The target, a peptidase M48 domain-containing protein from Sporocytophaga: MEMIPIDIDKNLGEQFSYQINESQSQYPVLDPVKNKEVYAYVENIRNQLINSDKIKYKDQFPYTVKIIQDDNTLNAFCVAGGYIYVYTGLIKYVDSESELAGVIAHEIAHAENRHTVKQLAESYGTGVLISLIFGSDFRDLINIGQQLLSLKFSRGDEKEADEYAVEYLYDTPYDPRGVGGFFKKLIKEEKDHNHIPDFLSTHPASQDRIDDINSKWKELGSKEGDTSTEKHREIVKLLNIQK

The starting design, a 68-residue minibinder: SYEEFIKSIQEAVDDYLNDPDGDFDDLEKKVEKLMYDYYRENNPDDDEGMKKILSILKRLLEYIKRKK

Predicted starting complex, target first:
């Protein structure tokens, strides 16, 4: 991965972000002017996570935040190059700020470890990376972009993302185990409804991942963090009013 | 066209990777020529952009070589 120029990630992200912005019917982005408090809430989480000294690409990745209006999608993603998208369904689904921060940290970890570019090369061949050199001129990214949304990360990549998510959270006031609680809920959802939640279709999860999260937390020193729910509940109320 | 350009690049890389006796220098020359011709046709006066694109391409081709 270090041999692959970071420009590839940046170009992929710029093009995919552009396509999402042009697809308002599929990705209706919440207006940040009308939703200032919700955006401030999610952006504060992002700011605390990227302040970690474990973040390598803070000066190269913009780590933008957009909130997609879709209460039925329990998902978030960070495109290569650092473009974060959070669905309203995910915000409403998690119980606390630390759980939301856990999911966002996990997605930032995928961007920081360049898992999307790695998986794209593995799924479509290393030659596809050459097509990404032309960022602004890459008109056929639509086909790759649709396939990017369906990419399934390896168990090794998911483990790496979990470990870095714990590390990023460890540098914040949030409880570092936040993503583990989210995974418990998703695994129960899959079992109870015999249906794969959208997040798990690209991020396969298991009890082993929850155990690995707890092990990483203990390795770092077992720091307990904030698990309060009050601010998060206020944000969910605002989302329910502003439909 | 861009689609024909990308198809030519992908075919050259695939042929190299699938050939146990594939010659990296031949791949490099072919792909660099394809890139140069396409970029110049679409950006006739941009020598600095050409240099940057070819530098990025060279790093990617070295990565592809090591994957083989």

The site was a largely hydrophobic surface formed by the target's helical residues T126, L129, I130, S131, I133 and F134, with F138 in the following loop and an N-terminal stretch (M3, I4, P5, D7, I8) alongside. Binder helices 1 and 2 met the region around F134, while helix 3 lay against both the target helix and the N-terminal stretch. All structures and effects on binding described here were computed, not measured in an experiment. Each mutant was built on and compared with the best design so far, the incumbent.

## Mutant 1: L60E, E62Y, Y63F

All three substitutions were on binder helix 3. L60 had sat among target P5, I8, L129, I130 and I133, E62 had grazed M3, and Y63 had rested against I4, T126 and L129. The modelled interaction got weaker. The mutant could not be placed reliably on the target, but a charge in the hydrophobic surroundings of position 60 was the likeliest cause.

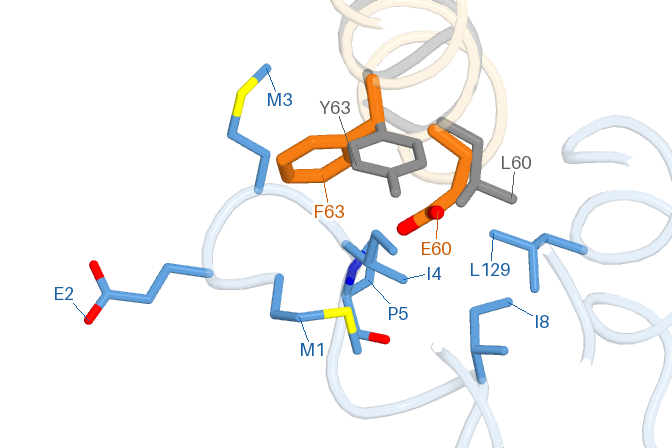
L60E and Y63F overlaid on the earlier pose near target I4, P5, I8 and L129, with old side chains gray, new ones orange and target residues blue. These views use one predicted model apiece and draw its polar contacts as dashes; the text counts only contacts that most of the models share.

## Mutant 2: E3I, L57V

Binder E3, on helix 1, had no consistent partner, whereas L57, on helix 3, leaned on target I130 and I133. This pair was expected to hurt. No dependable binding geometry emerged. Valine is shorter than leucine and less comfortable in a helix, so it may have supported that packing less well.

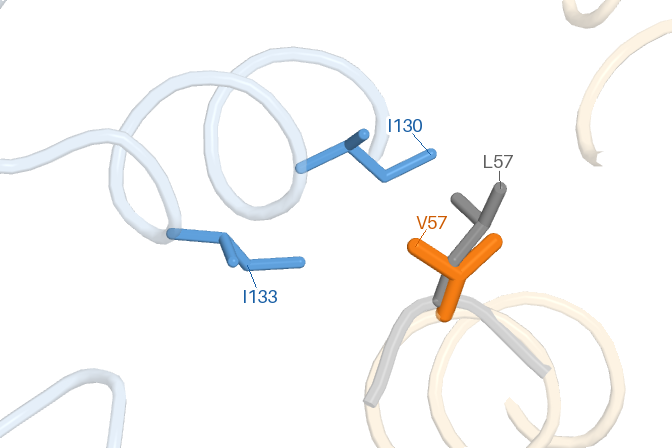
Binder L57V beside target I130 and I133.

## Mutant 3: K52R, R59M

On binder helix 3, K52 had only brushed target D7, and R59 had lain against P5. The result was expected to be a weaker binder, and its contacts were uncertain. Arginine preserved the charge at 52, while methionine removed a polar group near the target's N-terminal backbone. That loss may have mattered, though neither substitution was tested alone.

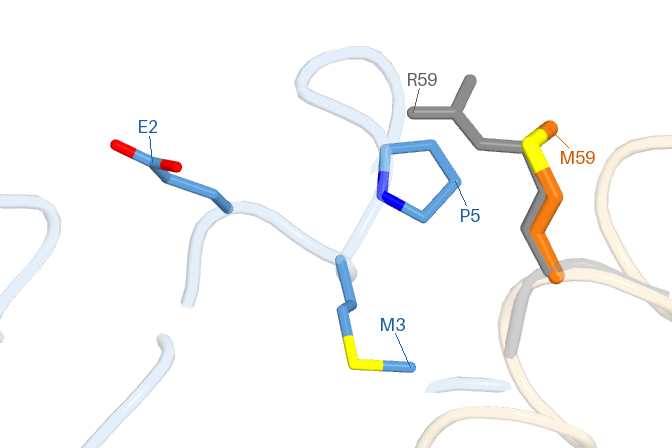
R59M overlaid on the earlier pose, with target E2, M3 and P5.

## Mutant 4: L57V, R66F

Binder L57 had contacted target I130 and I133, and R66, near the end of helix 3, had contacted M3. Together the substitutions weakened the modelled interaction and left the docking unresolved. A second setback involving L57V suggested that valine fitted poorly, although it again had a companion substitution.

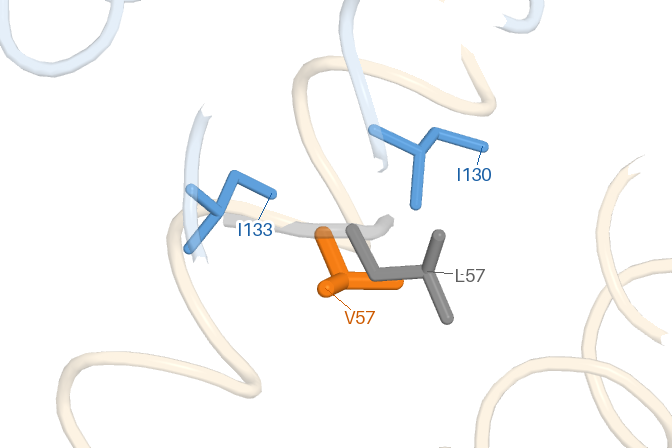
Target I130 and I133 next to the L57V substitution.

## Mutant 5: F5I, Q10Y

On binder helix 1, F5 had met target F134, while Q10 had no lasting contact. The combination was expected to hurt binding. With no trustworthy complex to inspect, losing an aromatic ring at 5 and adding a bulky one at 10 both remained possible causes.

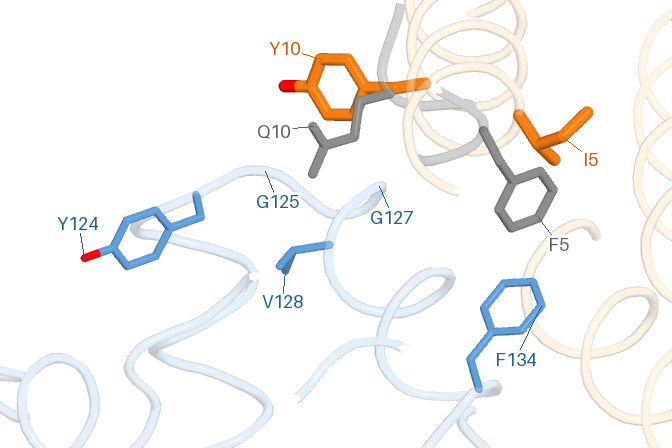
F5I and Q10Y with target Y124, G127, V128 and F134.

## Mutant 6: M35F, E62Y

M35, on binder helix 2, had rested on target F134, and E62 had been at the fringe of target M3. A weaker binder was expected from this pair, and its position on the target was unclear. Perhaps a rigid ring could not settle beside F134 as flexible methionine had, but E62Y could also have contributed.

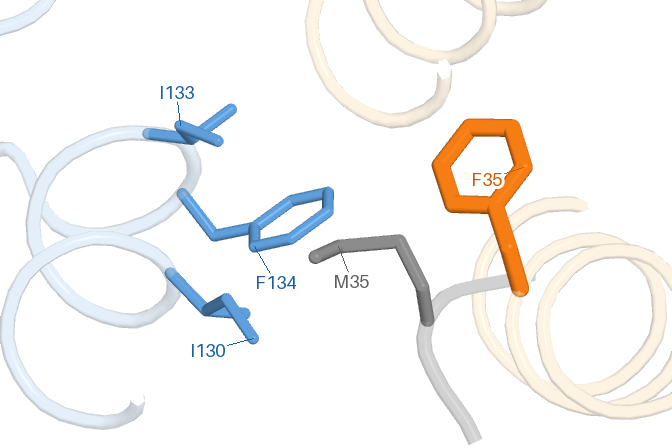
M35F near target I130, I133 and F134.

## Mutant 7: E3K, I53F, L60E

Binder E3 had no regular contact, I53 touched target I133, and L60 occupied the hydrophobic patch between target P5 and I130. The modelled interaction came out weaker, with no well-defined arrangement. As in mutant 1, the cost of burying a glutamate at 60 was a plausible reason, with the larger side chain at 53 another candidate.

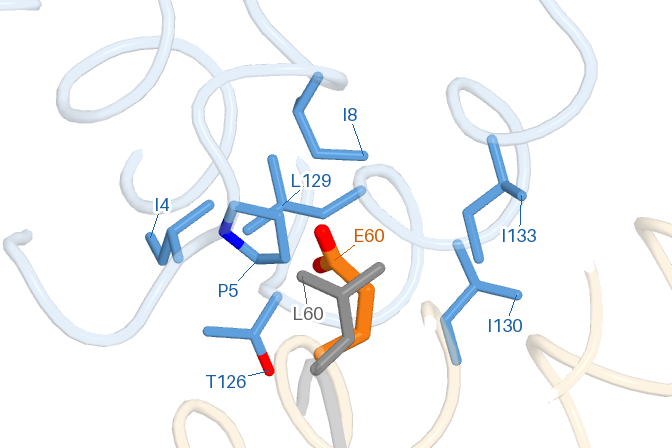
L60E overlaid on the earlier pose among target P5, I8, L129, I130 and I133.

## Mutant 8: E3M, Y39E

Neither binder residue had done much at the interface: E3 lacked a stable partner, and Y39, on helix 2, just reached target F134. The substitutions were expected to hurt. The mutant had no reliable placement, and the original contacts did not explain why.

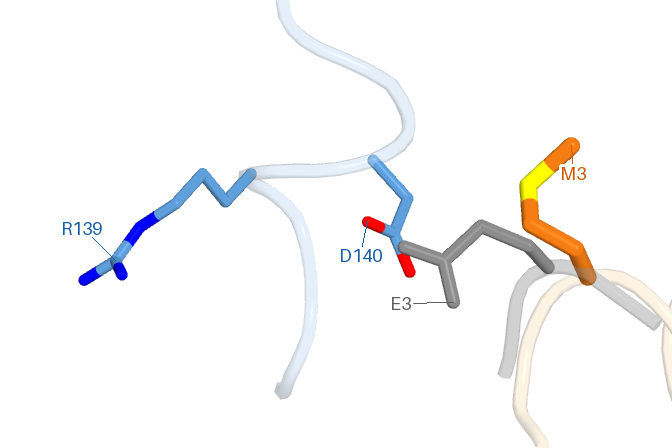
E3M with target R139 and D140.

## Mutant 9: S8A, Y63W

S8, on binder helix 1, had made no persistent contact, while Y63 had lain against target I4, T126 and L129. This mutant was expected to bind more weakly. Its contacts could not be assigned, but tryptophan may have been too large for the space that tyrosine had filled.

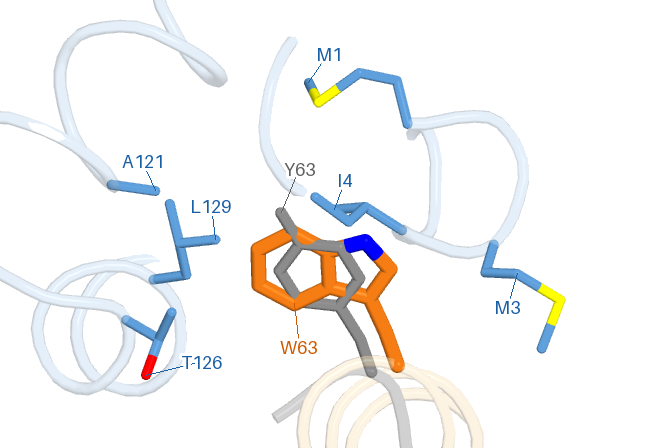
Y63W among target M3, I4, T126 and L129.

## Mutant 10: Y39K, I56N, R59Q

Binder Y39 had skimmed target F134. On helix 3, I56 had touched target P5, D7 and I133, and R59 had touched P5. The modelled interaction got stronger, and all three substitutions passed into the new incumbent.

N56 kept the same neighbours and added a hydrogen bond to target D7. Q59 lay against M3 and P5 and hydrogen-bonded to the backbone of E2 and M3, while K39 had no regular contact. Amide side chains probably suited this polar edge because they could pair with a carboxylate or an exposed backbone while still packing, though no substitution was isolated.

Contacts shifted elsewhere too. Binder Y2 moved its hydrogen bond from the backbone of target S131 to that of F134. Binder I6 and I9 gained contact with F134, while I6 left S131 and binder Y38 left F134.

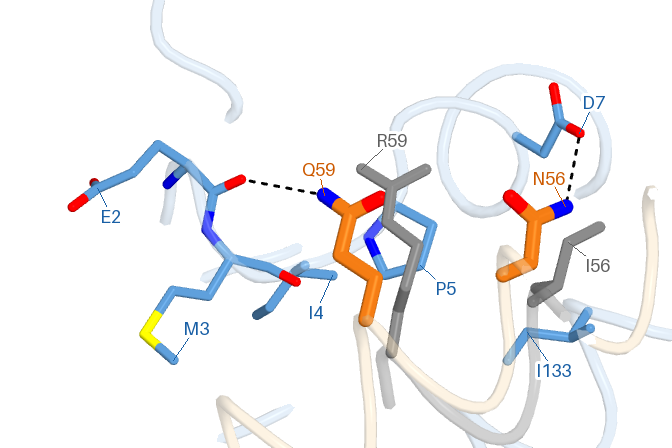
I56N and R59Q with target E2, M3, P5, D7 and I133.

## Mutant 11: I53Q, L57D

In the incumbent, binder I53 rested on target F134 and L57 on I133. Replacing them was expected to hurt badly. No credible complex was obtained. An amide and a carboxylate were probably poor partners for these nonpolar side chains, giving up water without gaining hydrogen bonds in return.

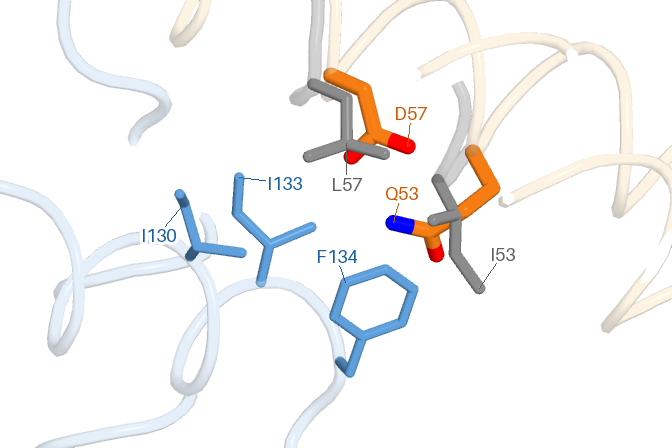
I53Q and L57D overlaid on the earlier pose by target I130, I133 and F134.

## Mutant 12: P44I, M50Y

Binder P44 sat in the loop before helix 3 and M50 early in that helix, neither in sustained contact with the target. The pair was expected to help, and this mutant became the incumbent. The new residues also stayed off the interface, and binder Q59 lost its hydrogen bond to the backbone of target E2. The contacts did not explain the gain, although an effect on the binder's own fold was conceivable.

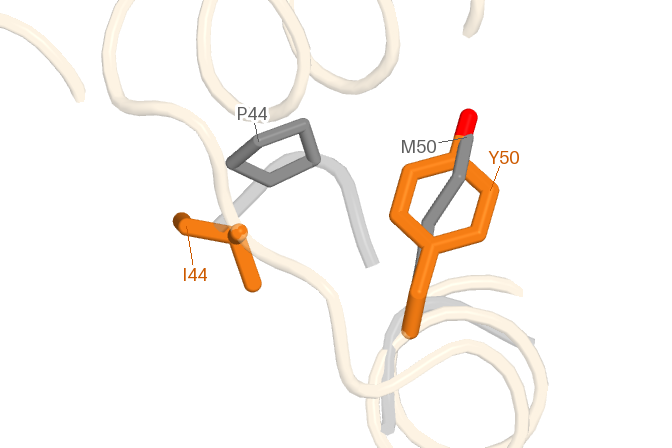
P44I and M50Y with the old binder overlaid on the new pose and no target residue near enough to draw.

## Mutant 13: F5V, I64V

Binder F5 had contacted target F134, and I64, on helix 3, had contacted T126. The mutant was expected to be a stronger binder, so both valines were carried forward.

Each valine kept its predecessor's partner. Binder Q59 regained its hydrogen bond to the backbone of target E2 and Y63 regained contact with T126, while Y2 lost its hydrogen bond to the backbone of F134. Smaller side chains may have let the helices settle differently. Since the mutant containing F5I had fared worse, however, shrinking position 5 was no general recipe.

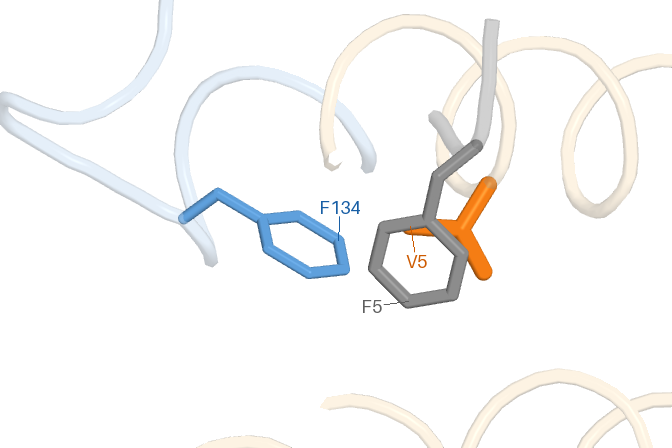
F5V beside target F134.

## Mutant 14: N18D, M35Y

N18, on binder helix 1, had no steady partner, and M35 lay against target F134. The modelled interaction became much weaker. Y35 still touched F134 and D18 remained off the interface, so no lost contact at either position accounted for the drop. Taken with M35F, it hinted that an aromatic ring fitted poorly at 35, without clearing N18D.

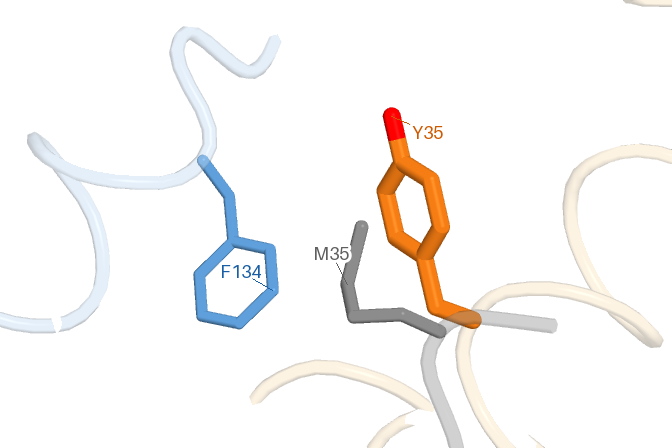
M35Y beside target F134, with the old binder overlaid on the new pose.

## Mutant 15: S1G, G49E, N56M

Binder S1, at the N terminus, and G49, in helix 3, had no consistent contacts. N56 touched target P5, D7 and I133 and hydrogen-bonded to D7. These substitutions were expected to hurt. M56 kept those neighbours but lost the hydrogen bond, and neither G1 nor E49 engaged the target. This supported the inference that pairing with D7 was worth more than hydrophobic bulk at 56.

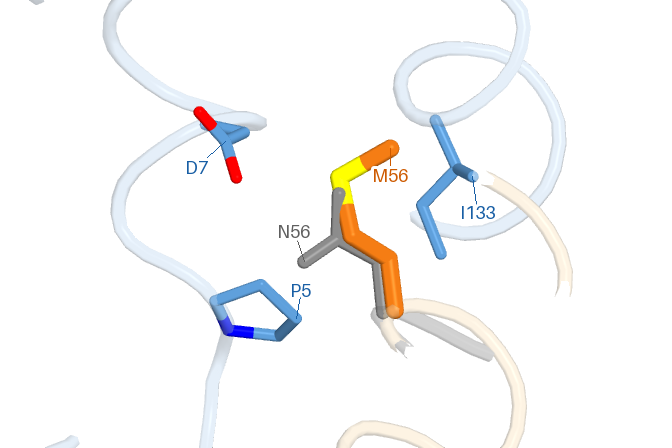
N56M with target P5, D7 and I133.

## Mutant 16: I6V, Y63R

Binder I6 had nestled against target S131, F134 and F138, and Y63 against M3, I4 and T126. A far weaker binder was expected, and no convincing docking was found. Trimming I6 and exchanging an aromatic ring for a flexible, charged chain may have loosened both ends of the interface at once.

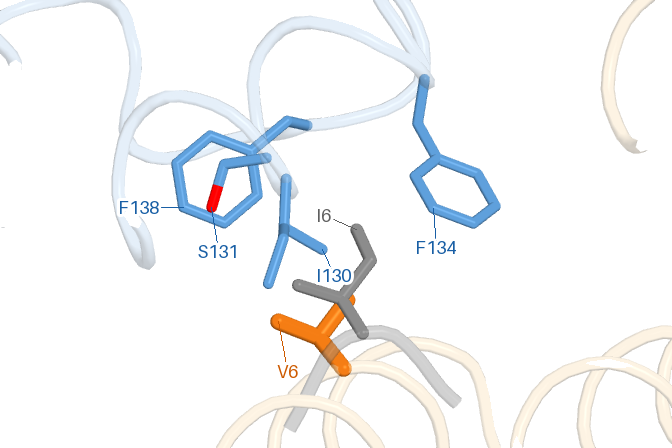
I6V overlaid on the earlier pose near target I130, S131, F134 and F138.

## Mutant 17: I9Y, L57M, Q59V

Binder I9 had touched target I130 and F134, L57 had touched I133 and F134, and Q59 had hydrogen-bonded to the backbone of E2 and M3. The modelled interaction weakened sharply, leaving the new contacts undetermined. A valine side chain could not make those hydrogen bonds, and tyrosine may have crowded the hydrophobic centre, but their effects could not be separated from that of L57M.

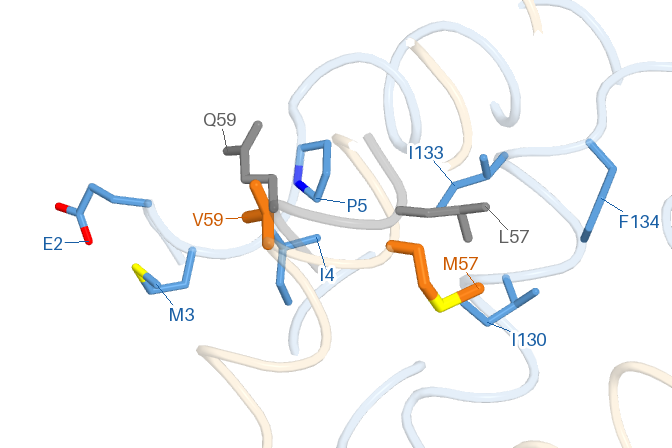
Q59V and L57M overlaid on the earlier pose with target E2, M3, P5, I133 and F134.

## The overall best design

Mutant 13 finished as the incumbent: SYEEVIKSIQEAVDDYLNDPDGDFDDLEKKVEKLMYDYKRENNIDDDEGYKKILSNLKQLLEYVKRKK

It carried F5V, Y39K, P44I, M50Y, I56N, R59Q and I64V, and was expected to be a much stronger binder than the starting design. Its interface was predicted with confidence.

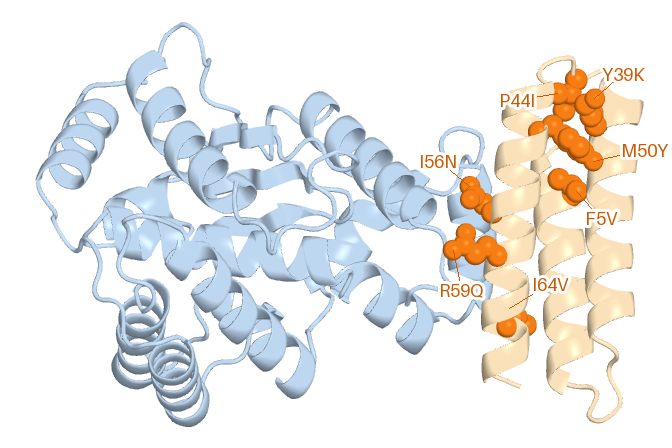
The whole final complex, with the target pale blue, the binder pale orange and side chains that differ from the start as orange spheres.

## What this target wanted

The predictions favored a mostly aliphatic surface over target I130, I133 and F134, supplied by binder V5, I6, I9, V13, M35, I53, L57 and L60. Aromatic residues sat at the ends, with binder Y2 against target D137 and F138, and Y63 against M3, I4 and T126. Binder V64 also met T126.

Along the rim, they favored polar side chains with specific partners: asparagine at 56 for target D7, and glutamine at 59 for the backbone of E2 and M3. In the final model, binder K52 also formed a salt bridge with D7, and Q10 hydrogen-bonded to target S131 and the backbone of G127.

The predictions argued against acidic residues at binder positions 57 and 60, valine at 57, aromatic rings at 35, replacing Y63, and nonpolar side chains at 56 and 59. Because substitutions always came in groups, each of these preferences remained an inference.